# Mutating a minibinder against a DUF6545 domain-containing protein

The surface covered by this 71-residue minibinder centered on a helix with both hydrophobic and charged side chains, flanked by a largely hydrophobic loop and a glycine-rich one. It belonged to a DUF6545 domain-containing protein from Sphaerisporangium melleum. All structures and binding effects described here were computed, not measured.

Target sequence: MRLAEDSTPLISIILAAQRDYRSLNALRPLWRHLTGAVPQVILFTPPSRLTDLASLADLRVRLLRRTIEIHDARLALRGYVTDEDYQWIQDTLTGRGLAGEQLDAAVEAVWLTAAVTAKHRGTAFTPPSARPAHGGGDLPSEVRWLRLIEHARRSRAAATVLHELDQRMAKRRR

Starting binder: MKKKLKKIKKQIKKFKKRAERVIKARANNSKYSSSSSSEDGLTLREFVDKVVDAFEKNPEAAEKFFPPEDQ

Predicted complex (target, then binder):
Amino acid sequence: MRLAEDSTPLISIILAAQRDYRSLNALRPLWRHLTGAVPQVILFTPPSRLTDLASLADLRVRLLRRTIEIHDARLALRGYVTDEDYQWIQDTLTGRGLAGEQLDAAVEAVWLTAAVTAKHRGTAFTPPSARPAHGGGDLPSEVRWLRLIEHARRSRAAATVLHELDQRMAKRRR
Amino acid sequence: MKKKLKKIKKQIKKFKKRAERVIKARANNSKYSSSSSSEDGLTLREFVDKVVDAFEKNPEAAEKFFPPEDQ
Repeated sequence: MRLAEDSTPLISIILAAQRDYRSLNALRPLWRHLTGAVPQVILFTPPSRLTDLASLADLRVRLLRRTIEIHDARLALRGYVTDEDYQWIQDTLTGRGLAGEQLDAAVEAVWLTAAVTAKHRGTAFTPPSARPAHGGGDLPSEVRWLRLIEHARRSRAAATVLHELDQRMAKRRR
Repeated sequence: MKKKLKKIKKQIKKFKKRAERVIKARANNSKYSSSSSSEDGLTLREFVDKVVDAFEKNPEAAEKFFPPEDQ
């Protein structure tokens, strides 16, 4: 029992480091997309490549930082998509057959992308109603949720609905 | 020296406040829960408290996680 515990901690440390590093990389595209639109939410200067070999504890803290920055960018972007368009996105993705967690992630991916575009176009910020809070109660669950959003953001379903939303908004501007 | 340390402590406080916002946003979320009974099952609050405690005990080590003073 004690011997198994001695060998298990070393393997667990290596696997945890691999998991944290992969998670940082998996969240990087979403992070860049959102913080590019809202750079003021960046807490820490990103380290150079030369310091990426820092301690394993450093990786977990960097992962936490990235989730906080994504969350704060999300909050800052809420006002660039109206409650009407948010509901339309949800109804449209539901009508295309998405449900549960996949639906929730696709809704997030679509409205976040639309919000970034709207902010870039200079759309006026309008305080939104509250929106569903998603994610988990621990860091692995939160990371898993954000990775689902990133996956959905690159999906054909999200791209199709974004195109339809853009057409809908263009008709309203006429 | 004293201004540098004071700024780092202010940044630790800001980090804690922003992390609390995430924690509160997740407090009422029952949709995507994980087990808190495993060794990897530290809650966000527990993990944030450990990180903040470590920063407060060694502010110089925390400095690398914050922007330069003139930013």

The binder's first helix laid Phe15, Arg18 and Val22 across a patch that included target Leu43, Ile68, His71 and Asp72. Its second helix reached target Leu64 and Leu139, and its third met target Phe44 and Val61. Each mutant was made from, and compared with, the best binder so far, called the working design.

## Val22Leu

Val22, in the binder's first helix, rested against target Ile68 and His71. Predicted affinity increased with leucine, and this mutant became the working design. Leu22 kept both contacts and reached target Thr67, while binder Ala19 met target Ile68. The longer side chain probably filled this patch more completely.

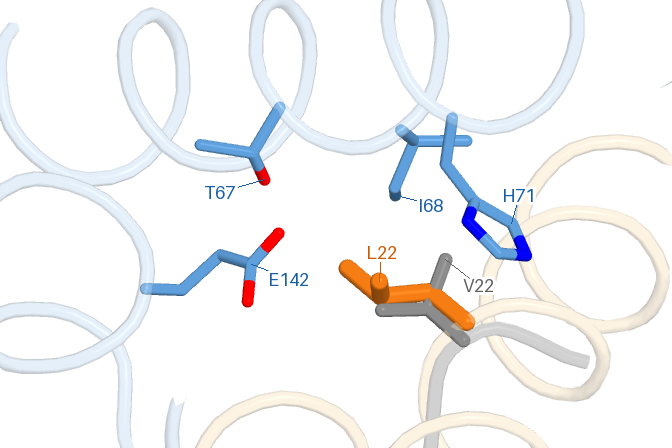
Val22Leu, with the old side chain gray, the new one orange, and target Thr67, Ile68, His71 and Glu142 blue. In every panel, a dashed line is a polar contact in that particular model; a bond that most other predictions lack is treated as absent in the text.

## Arg45Lys + Phe65Tyr

Arg45, in the second helix, had no lasting target contact; Phe65, in the third, touched target Asp58, Val61 and Arg62. The mutant ranked about the same and was set aside. Tyr65 hydrogen-bonded to Asp58 and exchanged Arg62 for target Phe44, possibly an even trade.

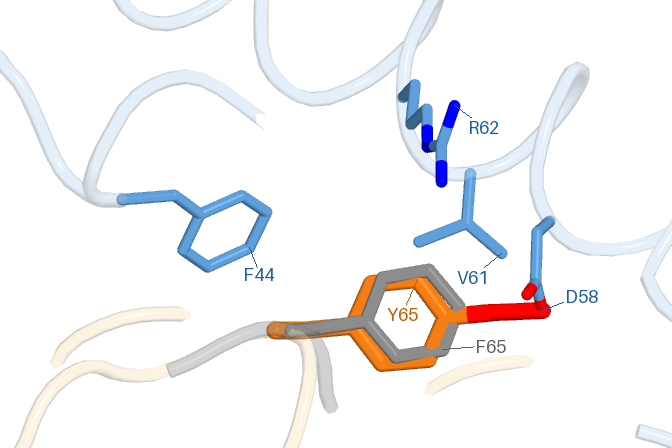
Phe65Tyr with target Phe44, Asp58, Val61 and Arg62.

## Arg21Thr

In the first helix, Arg21 formed a salt bridge with target Asp72. Threonine left predicted affinity essentially unchanged and was not kept. It only grazed target His71, Asp72 and Leu75. The bridge seemed dispensable, perhaps because binder Arg18 also paired with Asp72.

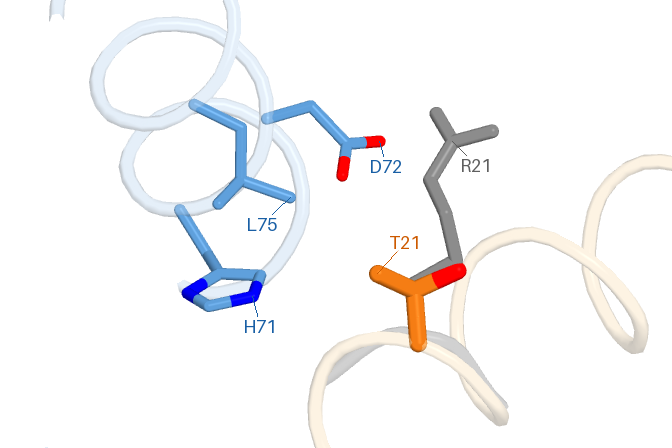
Arg21Thr beside target His71, Asp72 and Leu75.

## Ser37Gln + Phe65Ile

The binder's loop residue Ser37 had no regular partner, whereas Phe65 lay against target Val61 and its neighbors. There was no clear predicted gain or loss, so the working design stood. Ile65 lost those contacts, Gln37 brushed target Ser141, and binder Gln11 met target Phe44, which may have compensated.

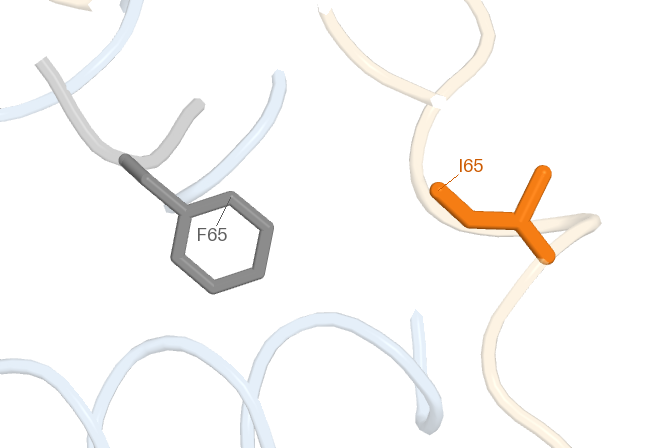
Phe65Ile, with the old binder overlaid on the new pose and no target residue close enough to draw.

## Phe66Tyr

Phe66, in the third helix, leaned on target Phe44. Adding a hydroxyl made little predicted difference, and phenylalanine stayed. Tyr66 only skimmed target Leu43, Phe44 and Arg65, but a new hydrogen bond from the backbone of binder Phe65 to target Arg65 may have offset the looser fit.

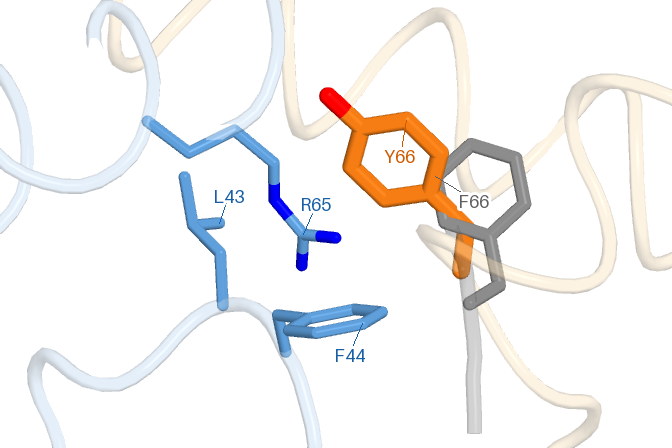
Phe66Tyr near target Leu43, Phe44 and Arg65.

## Lys64Met

The third helix's Lys64 made a salt bridge with target Asp58. Uncharged methionine ranked about level and was not adopted. It had no persistent target contact, suggesting that the bridge contributed little, as is common for surface charge pairs.

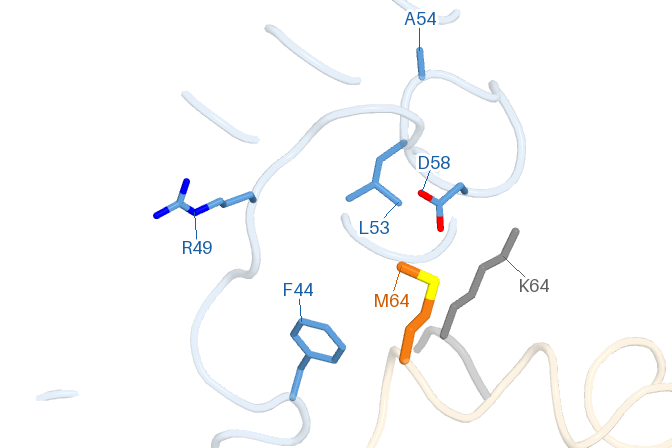
Lys64Met with target Phe44, Arg49, Leu53, Ala54 and Asp58.

## Phe55Met

Phe55, in the second helix, scarcely reached target Val61. Predicted affinity held steady with methionine, leaving the working design as it was. Met55 was equally peripheral, which probably explained why the ring could be spared.

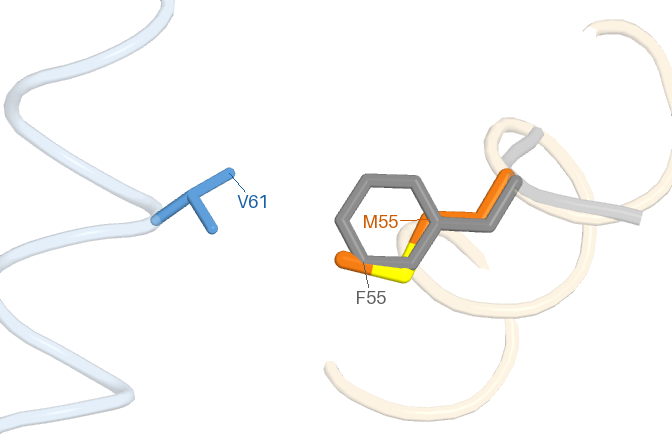
Phe55Met beside target Val61.

## Arg18Tyr + Leu42Phe

Binder Arg18 lay along target Val41 and Leu43, hydrogen-bonded to the Val41 backbone and formed a salt bridge with target Asp72. Leu42, in a binder loop, grazed target Asp138. Together the mutations were predicted to weaken binding and were dropped. Tyr18 preserved the packing but lost both polar interactions, while Phe42 remained marginal. Losing arginine was the likelier cause, though neither mutation was tested alone.

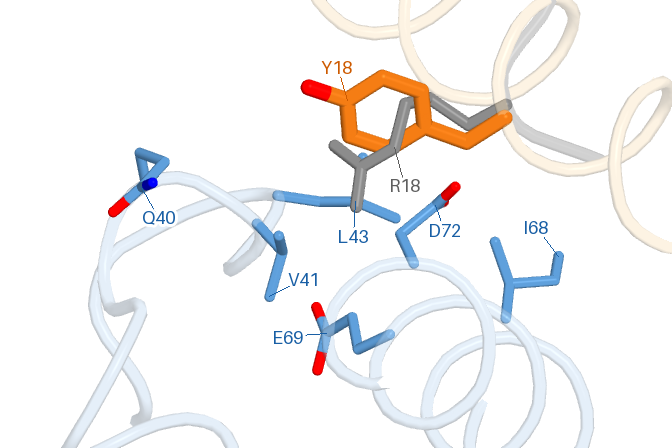
Arg18Tyr among target residues including Val41, Leu43 and Asp72.

## Ser36Val + Phe66Tyr

Ser36, in a binder loop, lacked a stable contact, and Phe66 touched target Phe44. The ranking hardly moved, and neither mutation was kept. Val36 found no partner and Tyr66 still met Phe44, consistent with either aromatic ring serving there.

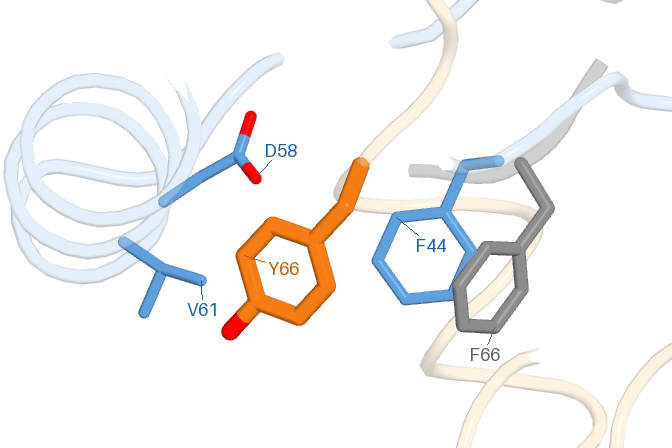
Phe66Tyr with target Phe44, Asp58 and Val61, the old binder overlaid on the new pose.

## Phe47Arg

From the second helix, Phe47 contacted target Arg60, Leu64 and Leu139. Arginine produced no appreciable predicted change and was not carried forward. It lost both leucines but stayed against Arg60 despite their like charges. A new salt bridge from binder Glu39 to that target arginine may have balanced the cost.

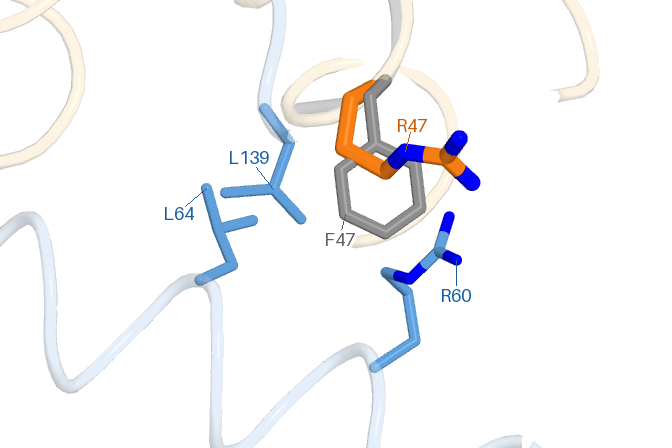
Phe47Arg with target Arg60, Leu64 and Leu139.

## Leu22Asn

Binder Leu22 sat against target Thr67, Ile68 and His71. Asparagine, similar in size but polar, brought a large predicted loss and was rejected. It retained His71 and hydrogen-bonded to target Asp72, but gave up Thr67 and Ile68; binder Arg26 also lost its hold on target His134. A hydrogen bond apparently could not replace the hydrophobic fit.

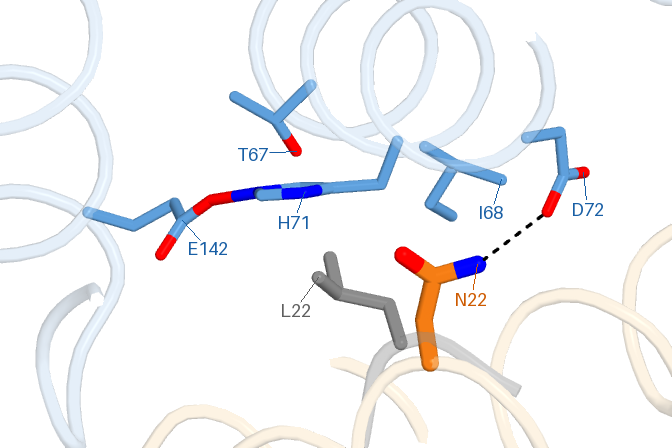
Leu22Asn amid target Thr67, Ile68, His71, Asp72 and Glu142.

## Leu22His + Leu42Ile

This mutant replaced the same Leu22 along with binder Leu42, which lightly touched target Asp138. It ranked worse, so both leucines stayed. His22 hydrogen-bonded to target His71 and Glu142 but left Thr67 and Ile68, while Ile42 remained peripheral. The likeliest explanation was again the exchange of nonpolar packing for polar contacts.

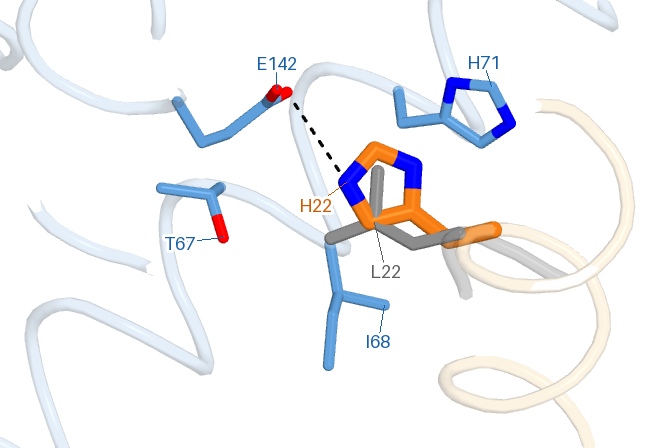
Leu22His with target Thr67, Ile68, His71 and Glu142.

## Phe47Val

The ring of binder Phe47 spanned target Arg60, Leu64 and Leu139. With valine, predicted affinity decreased, and the mutation was discarded. Val47 hardly reached Arg60 and Leu64 and lost Leu139. Since arginine had been tolerated, side-chain reach probably mattered more here than hydrophobicity alone.

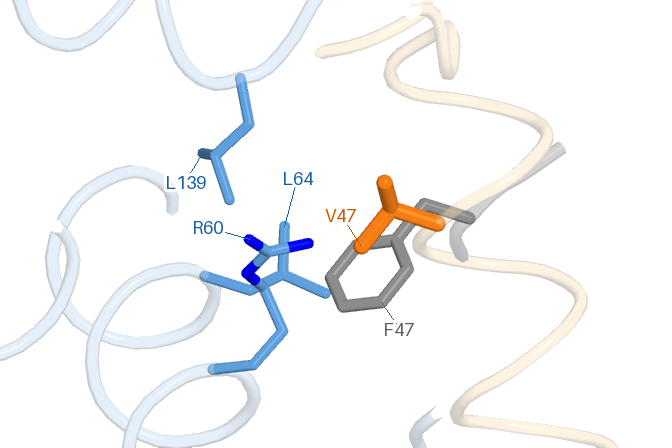
Phe47Val near target Arg60, Leu64 and Leu139.

## Phe65Leu + Pro67Asn

Binder Phe65 contacted target Asp58, Val61 and Arg62, and Pro67, just past the third helix, touched target Phe44. The pair was predicted to strengthen binding and joined Val22Leu in the working design.

Leu65 retained Val61 and Arg62. Asn67 hydrogen-bonded to target Thr45, and binder Phe66 gained a backbone-to-backbone hydrogen bond with that same threonine. Removing proline's constraint may have let the chain settle along the target loop, although the two mutations' contributions were not separated.

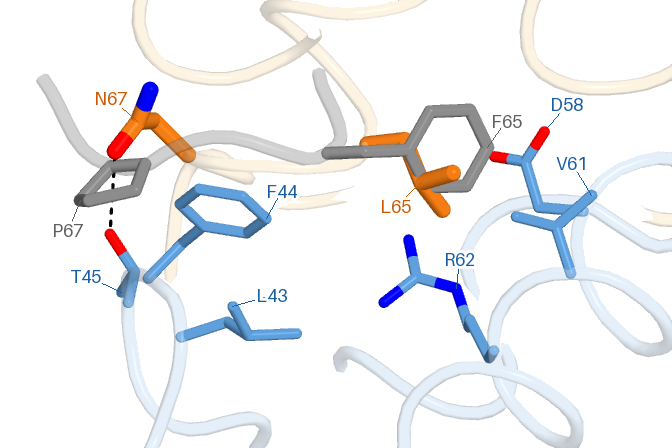
Phe65Leu + Pro67Asn with target residues including Phe44, Thr45, Val61 and Arg62.

## Arg21His + Leu65Glu + Phe66Tyr

Binder Arg21 paired with target Asp72, Leu65 touched target Val61 and Arg62, and Phe66 engaged target Phe44 and Thr45. The triple mutant showed a predicted loss and was not retained. His21 hydrogen-bonded to Asp72 and Tyr66 met target Phe44 and Pro46, but Glu65 held no contact, and the hydrogen bonds from positions 66 and 67 to Thr45 vanished. Because Phe66Tyr and another substitution at 21 had been neutral earlier, the charge at 65 was a plausible but unproven cause.

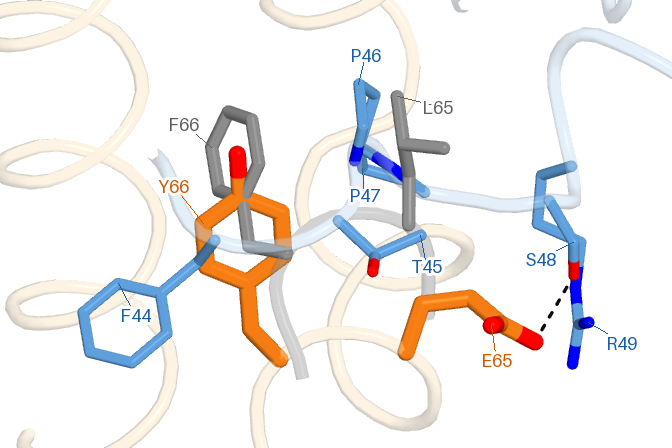
Leu65Glu + Phe66Tyr with target Phe44 through Arg49, the old binder overlaid on the new pose.

## Glu39Asp

Glu39, in a binder loop, had no consistent target partner. Shortening it left predicted affinity about where it was, and the working design was unchanged. Asp39 formed a salt bridge with target Arg19, which apparently brought little net benefit.

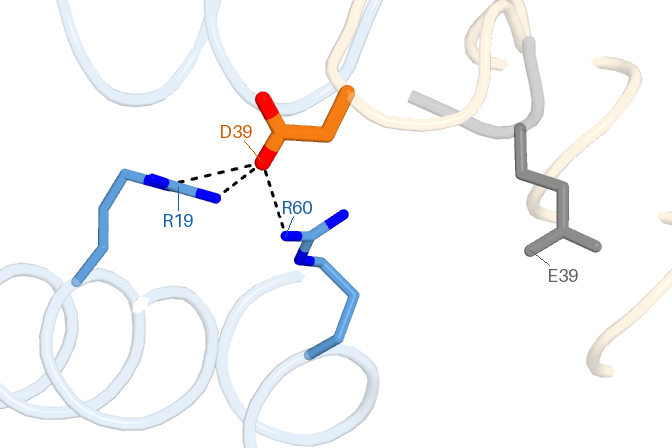
Glu39Asp with target Arg19 and Arg60, the old binder overlaid on the new pose.

## Arg18Trp + Asn29Gln

Binder Arg18 linked target Val41 and Asp72, while Asn29, in a binder loop, hydrogen-bonded to the backbone of target His134 and Gly135. Predicted affinity decreased sharply, and both original residues stayed. The complex could not be modelled reliably, so no contacts could explain the loss. Tryptophan's inability to form arginine's salt bridge was one possibility, but Gln29 could also have contributed.

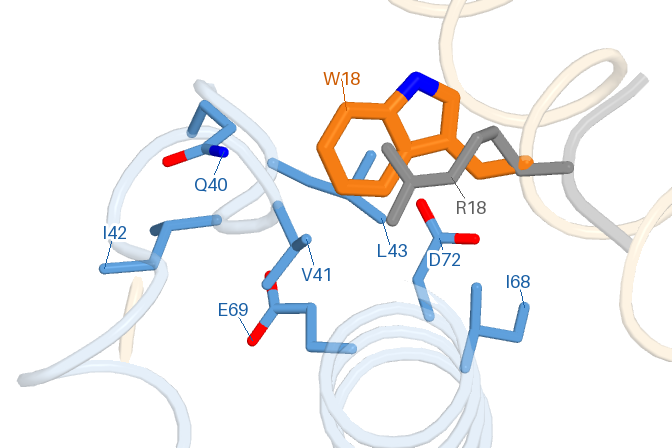
Arg18Trp with target residues including Val41, Leu43 and Asp72.

## Lys14Val + Glu39Asp + Asp49Asn

Lys14, in the first helix, touched target Leu43; neither binder Glu39 nor the second helix's Asp49 had a lasting contact. This mutant ranked better and became the working design.

Val14 lay against target Phe44, Asp39 now formed a salt bridge with target Arg60, and Asn49 remained unengaged. Binder Leu65 also reached target Arg65, while binder Phe15 lost target Phe44 and Arg65. Valine's nonpolar contact and the new charge pair may both have helped. Glu39Asp alone had been neutral, so the gain seemed to need at least one of the other mutations.

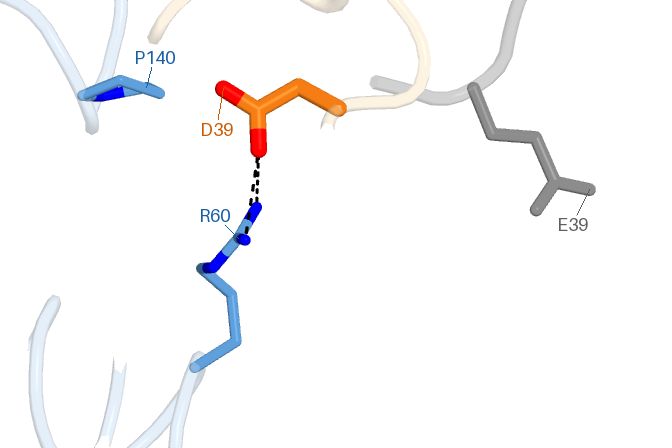
Glu39Asp with target Arg60 and Pro140, the old binder overlaid on the new pose.

## What the predictions favored

The best design carried Lys14Val + Val22Leu + Glu39Asp + Asp49Asn + Phe65Leu + Pro67Asn. It ranked far better than the start, and its interface was modelled with confidence.

Final binder: MKKKLKKIKKQIKVFKKRAERLIKARANNSKYSSSSSSDDGLTLREFVNKVVDAFEKNPEAAEKLFNPEDQ

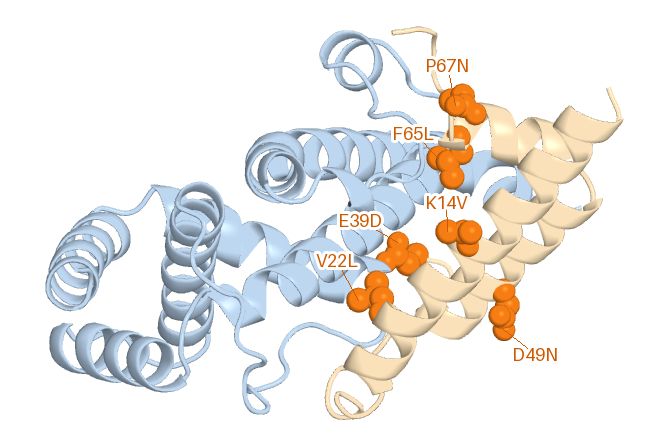
The final complex, with the target pale blue, the binder pale orange and the mutated side chains as orange spheres.

On the binder's first helix, the predictions favored leucine at 22, facing the target helix around His71, and arginine at 18, joining target Val41 and Asp72. Position 47 called for a long or bulky side chain that reached target Arg60. Binder Phe15, Arg26 and Leu44 also formed part of the interface but were never varied.

Toward the edges, the favored changes came in groups. Leucine at 65 with asparagine at 67 combined packing near target Val61 with hydrogen bonding to target Thr45. Valine at 14 near target Phe44 came with aspartate at 39 near target Arg60 and asparagine at 49.

The substitutions to avoid were polar residues at 22 and a short one at 47, along with, on the less direct evidence of combined mutants, aromatics at 18 and glutamate at 65. Overall, the predictions favored polar contacts that accompanied hydrophobic packing over those that displaced it.